The target is a YCII-related domain-containing protein from Pseudomonadota.

Target sequence: MPWMVETYDKFDCAELRNRIRPAHLDYLEAHKGILLACGAKIDDEGKTASGGLYLLDLETREDAQSFIEQDPFYQEGLFARVFVTRWRKAYLNGFNTLNED

Starting nanobody, numbered sequentially along the chain: EVQLVESGGGLVQAGGSLRLSCAASGFTVGTSPLTWYRQAPGKEREWVAAIYPSGSTLYADSVKGRFTISRDNSKNTVYLQMNSLKPEDTAVYYCNVLIPVSRGRLKNYWGQGTQVTVSS

A model of the two together, with the target as the first chain:
Amino acid sequence: MPWMVETYDKFDCAELRNRIRPAHLDYLEAHKGILLACGAKIDDEGKTASGGLYLLDLETREDAQSFIEQDPFYQEGLFARVFVTRWRKAYLNGFNTLNED
Amino acid sequence: EVQLVESGGGLVQAGGSLRLSCAASGFTVGTSPLTWYRQAPGKEREWVAAIYPSGSTLYADSVKGRFTISRDNSKNTVYLQMNSLKPEDTAVYYCNVLIPVSRGRLKNYWGQGTQVTVSS
């Protein structure tokens, strides 16, 4: 049963985000098997990130919380807020997933 | 079974050095991030340093420039070299990995910890 993690960066932390991003990408790659989707929330010009969205194929809130707490962005204090919410998969990559067991 | 065993702790004078080891069995070091944490009496556990599969490293601000994390894949071991130690570094040091154990499940594995005591 998937979990959604939504994060919000602290103000004026673009330099911090850029410095940590290589480690963050390594972390994501190491755990790609549980990522249904993951990406940065960016402005309309596509230039500045302000947070992230993670769709995690994990069974429990505790596993989702453990995952985000070990993200390099979290560990370096980039996030002002983190929300972990149970998510129901309806469509993924254009496929209807409502009948999946 | 995944196991992590820390060693190398001890009593040291301020300004001294110690090297901690985290020996792994049941998984291959270098396939997952490995993190060092520490916990002083009466305080919450604090992350210290991490090494990622690519070899990238990350450090808490309180230890940058003094601590170095490294990996020896042939020995399946991660090290934490601690230089210029301060009394504030006194804690039990733990290594940790977060590993998929089945579809939809992650598990944290912790070692038993190794005590580091820095006297003034």

All structures here are computed, and the effect of each replacement is inferred from how a model rates the interface rather than from any measurement.

## Variant 1: P33L and S56H

The binder's P33, in CDR1, rests against the target's Y27, A30 and H31, while S56, in CDR2, only grazes the target's D26. Replacing both brings a large predicted loss, and the model can no longer place the binder reliably. Leucine may fit poorly where the compact proline ring sat, but the histidine could also be responsible.

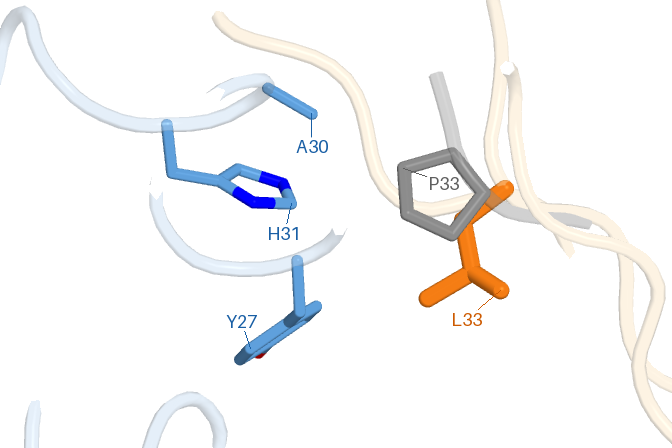
P33L beside the target's Y27, A30 and H31, with the old side chain in gray, the new one in orange and target residues in blue. These views use one predicted model apiece and draw its polar contacts as dashes; only those that persist from model to model count as bonds in the text.

## Variant 2: L98F and R105P

In CDR3, L98 lies against the target's S66 and Q70 and makes a backbone hydrogen bond to H31. R105 leans on the target's E59 and forms a salt bridge with D63. The predicted loss is large, with no dependable binding arrangement to inspect. Phenylalanine may crowd its site, while proline removes a charge and restricts the loop's backbone.

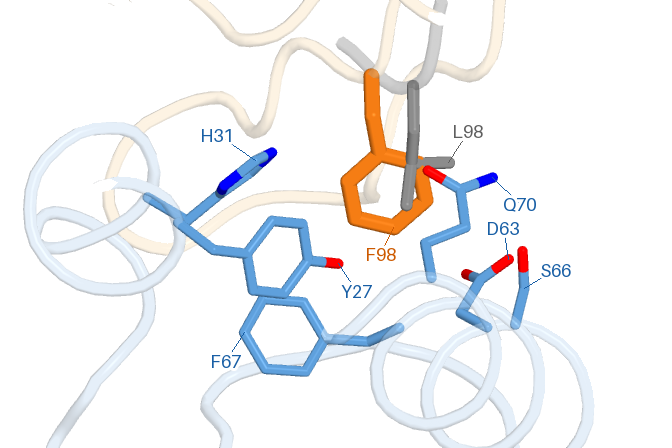
L98F among the target's H31, S66, F67 and Q70.

## Variant 3: T35R, L98K, R103K and N108D

Besides L98, this variant changes T35, at the fringe of the target's Q70 and Q75, R103, which brushes its E59, and N108, which hydrogen-bonds to its S66 and Q70. The result is a predicted loss. R35 bonds to Q70, K98 bonds to S66, D108 keeps the asparagine's partners and K103 stays peripheral. However, the backbone bonds from binder positions 98 and 106 to the target's H31 and D63 disappear, suggesting that CDR3 sits less well.

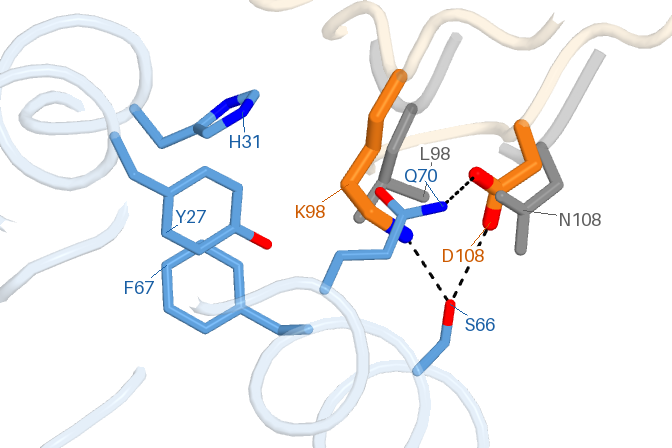
L98K and N108D near the target's H31, S66 and Q70.

## Variant 4: S54H and S56K

Both CDR2 serines face the target's D26, with S54 hydrogen-bonding to it and S56 scarcely reaching it. Together the replacements give a predicted loss. H54 lies against D26 and bonds to it, and K56 meets the target's A23 without forming a salt bridge to the nearby acid. These contacts do not explain the decline.

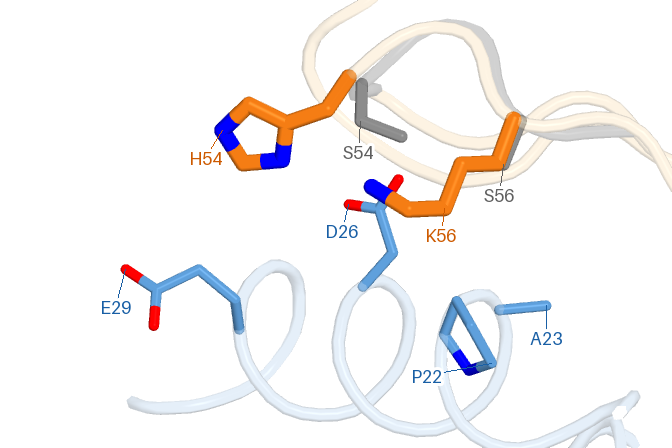
S54H and S56K near the target's A23 and D26.

## Variant 5: L98E and N108R

Opposite charges replace L98 and N108, which both contact the target's S66 and Q70. A large predicted loss follows, and the modelled complex is too uncertain to interpret. Partly burying a glutamate in place of leucine could be costly, and arginine may be too long to reproduce the asparagine's hydrogen bonds.

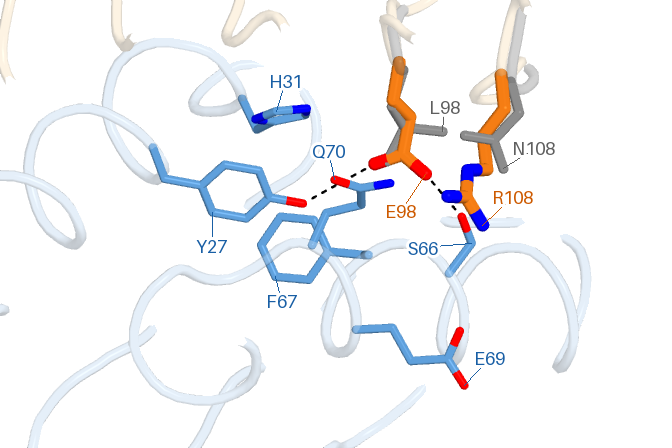
L98E and N108R beside the target's H31, S66 and Q70.

## Variant 6: S56N

This variant changes only S56, at the edge of the target's D26. It yields a predicted gain and becomes the best design so far. N56 hydrogen-bonds to D26 and settles against the target's A23. The amide reaches a little farther than serine's hydroxyl, apparently enough to engage this helix without adding much bulk.

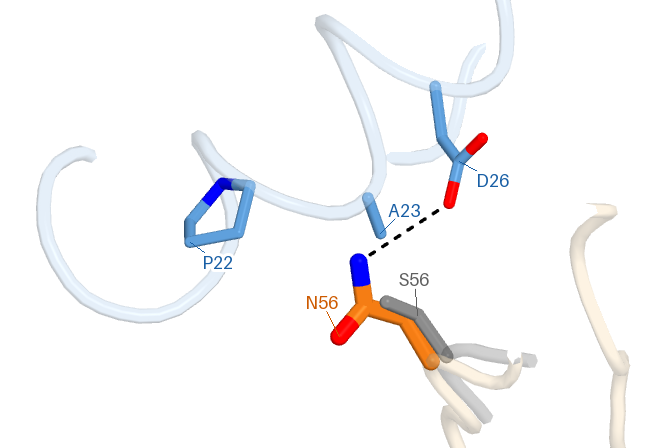
S56N beside the target's P22, A23 and D26.

## Variant 7: T35G and L98D

Glycine replaces T35, which hardly contacts the target, and aspartate replaces L98, next to the target's H31, S66 and Q70. The pair produces a large predicted loss. G35 makes no lasting contact. D98 bonds to Q70, but the binder's N96 and N108 lose their bonds to that residue, and L106 loses its bond to the target's D63. A short acid probably cannot support this network as leucine does, though glycine may also loosen the binder.

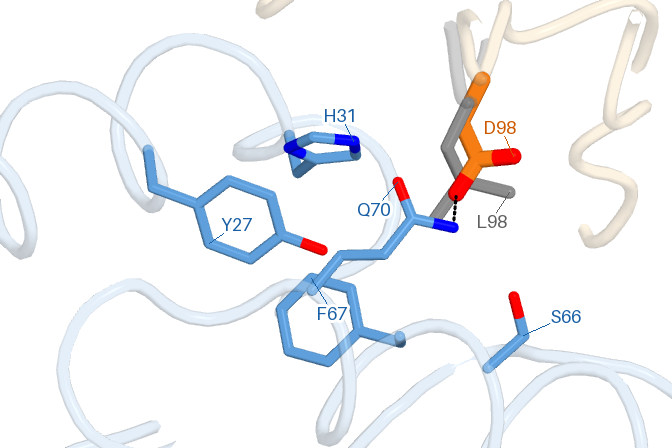
L98D near the target's H31, S66 and Q70.

## Variant 8: L98I

Here L98, which rests on the target's S66 and Q70, becomes its isomer. Even this conservative replacement gives a predicted loss. I98 keeps the backbone bond to H31 and the contact with Q70 but no longer lies against S66, and the binder's L106 loses its bond to the target's D63. Isoleucine branches closer to the backbone, so shape seems to matter here as well as hydrophobicity.

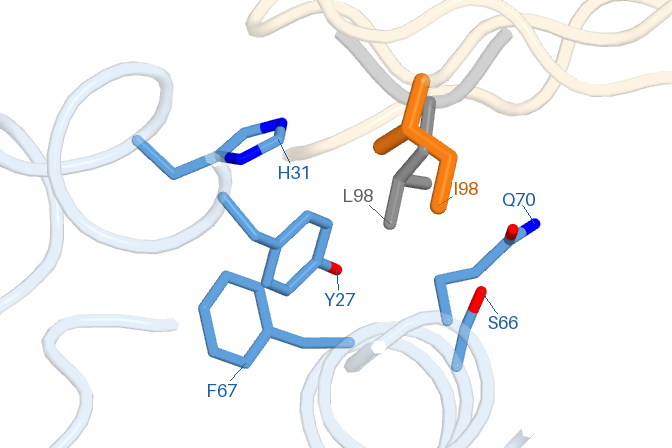
L98I among the target's H31, S66 and Q70.

## Variant 9: N56S and L58Q

N56, which engages the target's A23 and D26, returns to serine. Glutamine replaces the binder's L58, a CDR2 residue nestled against the target's I20, A23 and P72. The model predicts a loss. S56 gives up the bond to D26, and Q58 retains only A23. Undoing the earlier gain could account for this, so the glutamine's share is unclear.

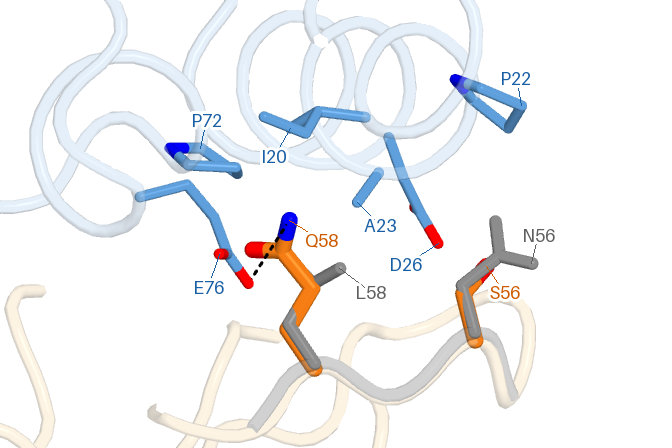
L58Q and N56S near the target's I20, A23, D26 and P72.

## Variant 10: P53V, L58F, G104L and N108S

In CDR2, P53 now just skims the target's D26 and A30, and L58 covers its I20, A23 and P72. In CDR3, G104 shares a backbone hydrogen bond with the target's E59, and N108 bonds to its Q70. Changing all four causes a large predicted loss and leaves the binder's placement uncertain. With both loops altered, no single cause can be identified.

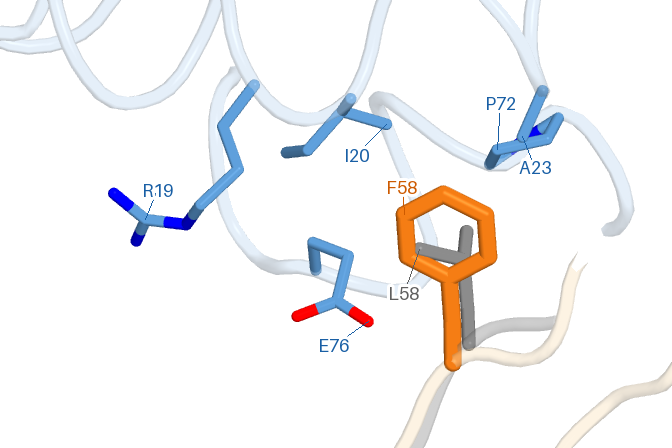
L58F near the target's I20, A23, P72 and E76.

## Variant 11: G55L and G104R

Two binder glycines acquire side chains: G55, marginal to the target's D26, and G104, bonded backbone to backbone with its E59. The outcome is a predicted gain, and both replacements carry forward. L55 remains marginal. R104 keeps the backbone bond, stretches along the target's D57, L58 and E59, forms a salt bridge with D57 and bonds to the backbones of the target's M1 and L58. A long, positive side chain suits this acidic loop, making arginine the likelier contributor.

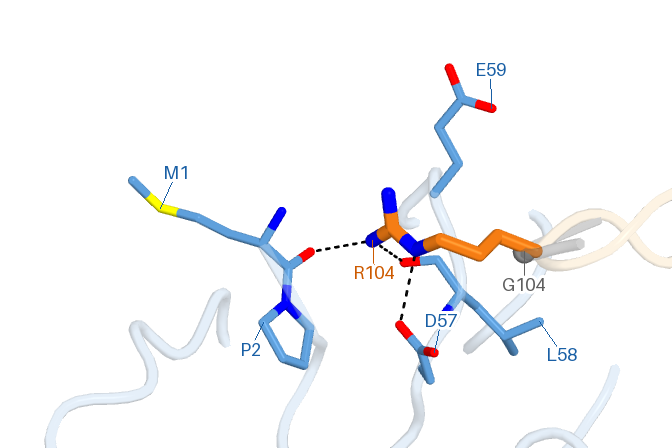
G104R beside the target's M1, D57, L58 and E59.

## Variant 12: L58P and R103K

The binder's L58 contacts the target's I20, A23, P72 and E76, and R103 now has a salt bridge with the target's D57. These replacements lead to a large predicted loss. P58 has no stable contact, K103 leaves D57 and only brushes the target's I34, and the binder's S54 loses a backbone bond to the target's D26. Proline may distort the CDR2 strand, and lysine's charge does not preserve the salt bridge here.

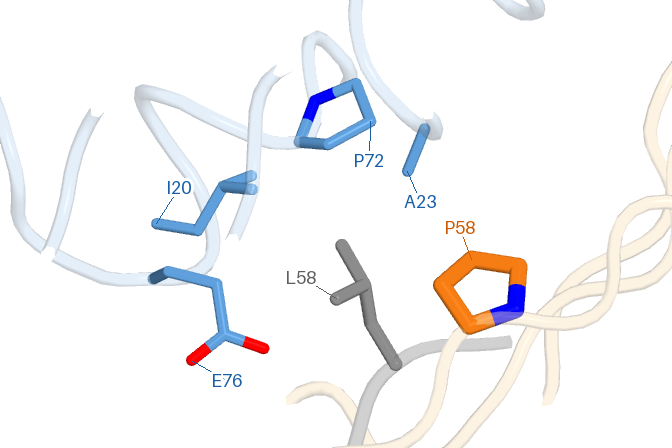
L58P near the target's I20, A23, P72 and E76.

## Variant 13: S54Q and P100R

S54 hydrogen-bonds to the target's D26, whereas P100, in CDR3, has no consistent partner. This combination earns a predicted gain and becomes the best design so far. Q54 keeps a backbone bond to D26 and lies against it. R100 reaches across the target's G33 and I34, bonding to the backbone of G33, while the binder's L98 trades its bond to the target's H31 for packing. Engaging another target loop plausibly helps, although neither replacement is tested alone.

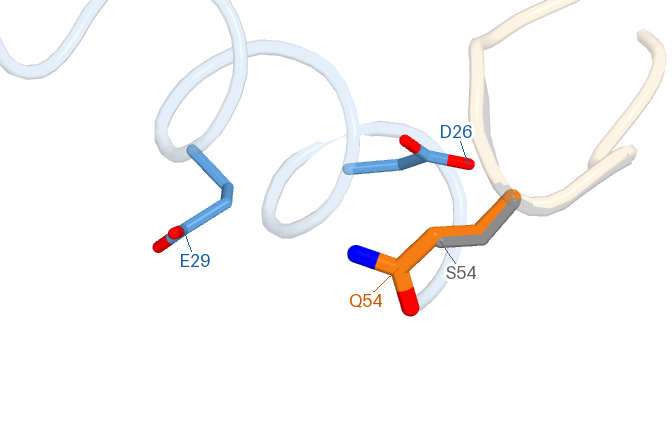
S54Q beside the target's D26 and E29.

## Variant 14: R100H and N108D

Histidine replaces R100, which spans the target's G33 and I34, and aspartate replaces N108, bonded to its Q70. A predicted loss results. D108 keeps that bond. H100 still touches I34 and bonds to the target's H31, but leaves G33. Histidine may lack the necessary reach, though the added negative charge at 108 could also count.

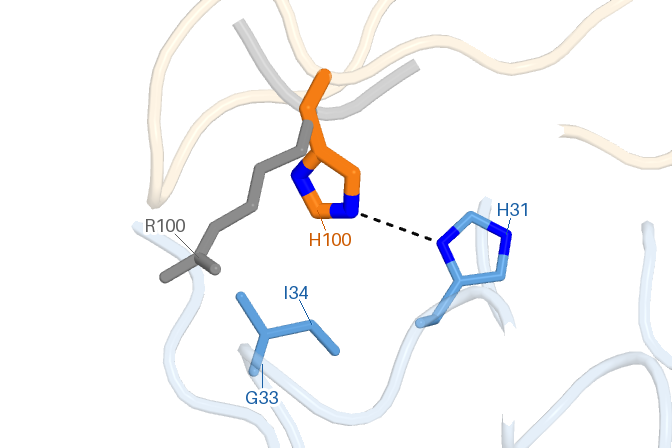
R100H near the target's H31, G33 and I34.

## Variant 15: P53R and L98I

The binder's P53 sits against the target's A30, and L98 against its H31, S66 and Q70. The predicted loss from changing both is large. R53 forms a salt bridge with the target's D26, but neighboring CDR2 contacts go: Y52 with Y27, N56 with P22, and Q54's backbone bond with D26. I98 again misses S66. Arginine may unsettle the loop, compounding the isoleucine cost seen earlier.

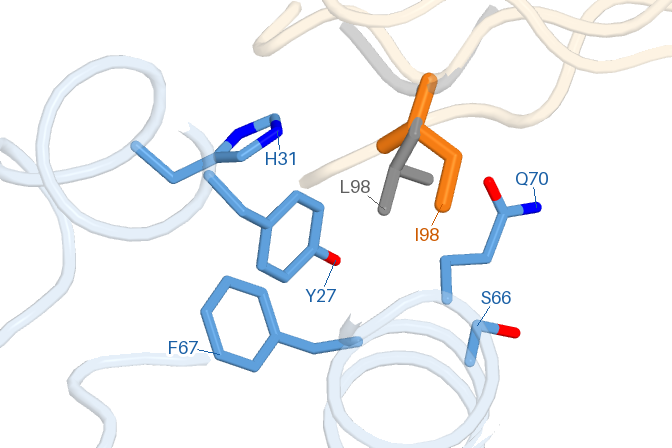
L98I beside the target's H31, S66 and Q70.

## Variant 16: L58F

An aromatic ring replaces the binder's L58, between the target's I20, A23, P72 and E76. On its own, this causes a large predicted loss. F58 keeps the other neighbors but loses P72, and the binder's P53 comes away from the target's A30. The rigid ring is probably too bulky to let CDR2 seat properly.

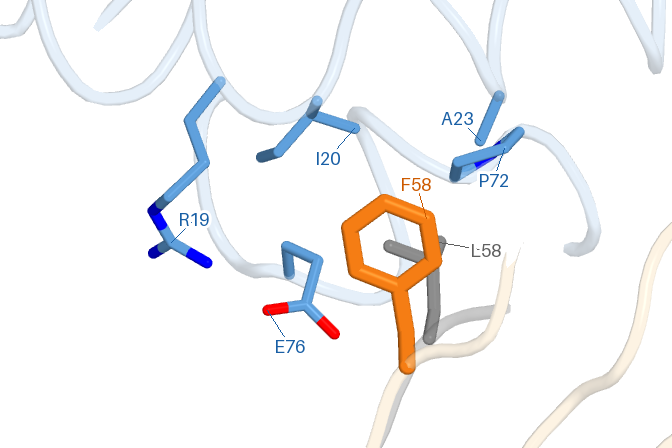
L58F among the target's I20, A23, P72 and E76.

## Variant 17: N56T and L106F

N56 touches the target's P22 and A23 and bonds to D26. L106, in CDR3, rests on the target's L58 and F67 and makes a backbone bond to D63. The variant shows a large predicted loss. Both new residues keep those partners, and F106 adds the target's H31 and I34. Meanwhile the binder's L98 loses H31, and R100 loses its bond to G33. The ring may displace its neighbors, though an effect of threonine cannot be excluded.

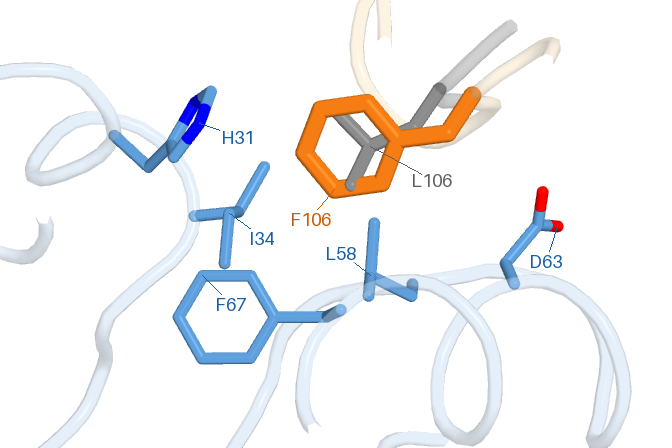
L106F among the target's H31, I34, L58, D63 and F67.

## Variant 18: T31D, L55G, T57L and L58T

The binder's T31 and L55 merely skirt the target's A30 and D26, respectively, and T57 has no steady partner. L58 lies against the target's I20, A23, P72 and E76. The four replacements deliver a predicted gain and all carry forward. D31 and G55 stay peripheral, L57 makes no lasting contact, and T58 only grazes A23, P72 and E76. The contacts do not explain the gain, but leucine is evidently not essential at 55 or 58.

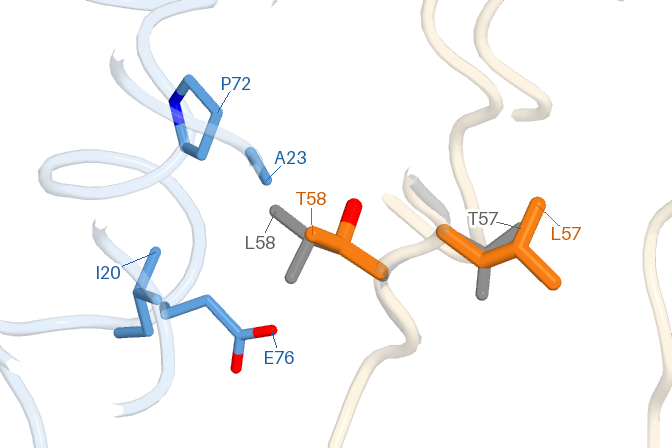
L58T and T57L near the target's I20, A23, P72 and E76.

## Variant 19: Q54A and T58L

Alanine replaces Q54, which lies against the target's D26, and leucine returns in place of the lightly engaged T58. The prediction is essentially unchanged, so the best design so far stays. A54 retains the backbone bond to D26, and L58 regains the target's I20, P72 and E76. Either both side chains matter little here or their effects cancel.

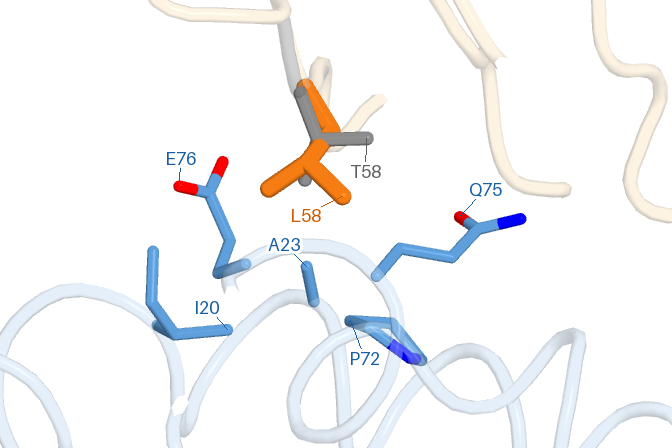
T58L near the target's I20, A23, P72 and E76.

## The final design

Variant 18 is the best overall, with a confidently modelled interface and a large predicted gain over the start. It carries T31D, S54Q, S56N, T57L, L58T, P100R and G104R.

Final sequence: EVQLVESGGGLVQAGGSLRLSCAASGFTVGDSPLTWYRQAPGKEREWVAAIYPQGNLTYADSVKGRFTISRDNSKNTVYLQMNSLKPEDTAVYYCNVLIRVSRRRLKNYWGQGTQVTVSS

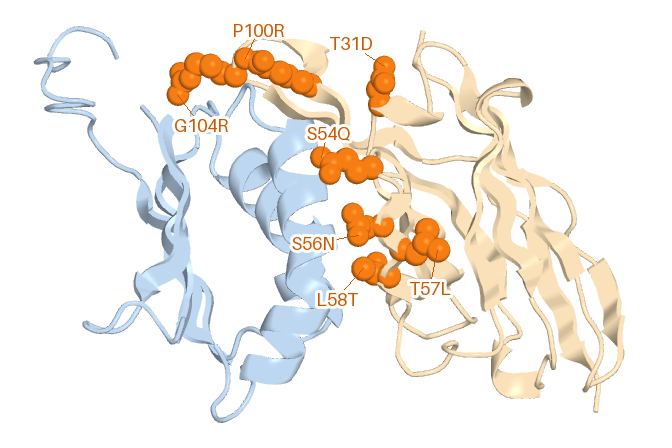
The final complex, with the target in pale blue, the binder in pale orange and side chains that differ from the start as orange spheres.

## What this target wants

Along the target helix from P22 to H31, the predictions favor keeping the binder's P33, Y52 and P53 for packing, with asparagine at 56 to hydrogen-bond to D26. Position 54 bonds through its backbone and seems less demanding. Position 58 accommodates leucine or threonine, whereas phenylalanine is disfavored and proline looks risky.

In CDR3, the predictions favor leucine at 98, flanked by the amides of N96 and N108 bonding to the target's Q70, and leucine at 106 against its L58 and F67. Arginines suit the surrounding surface: R103 and R104 pair with the target's D57, R105 pairs with D63, and R100 reaches the backbone of G33. The framework's Y37, W47 and K64 engage the target's Q75 and E76, but their importance is untested.

The predictions argue against replacing L98, adding aromatic bulk at already packed sites, or accepting a new contact that costs neighboring ones. Since most replacements come in groups, the firmest individual preferences are asparagine over serine at 56, leucine over isoleucine at 98, and avoiding phenylalanine at 58.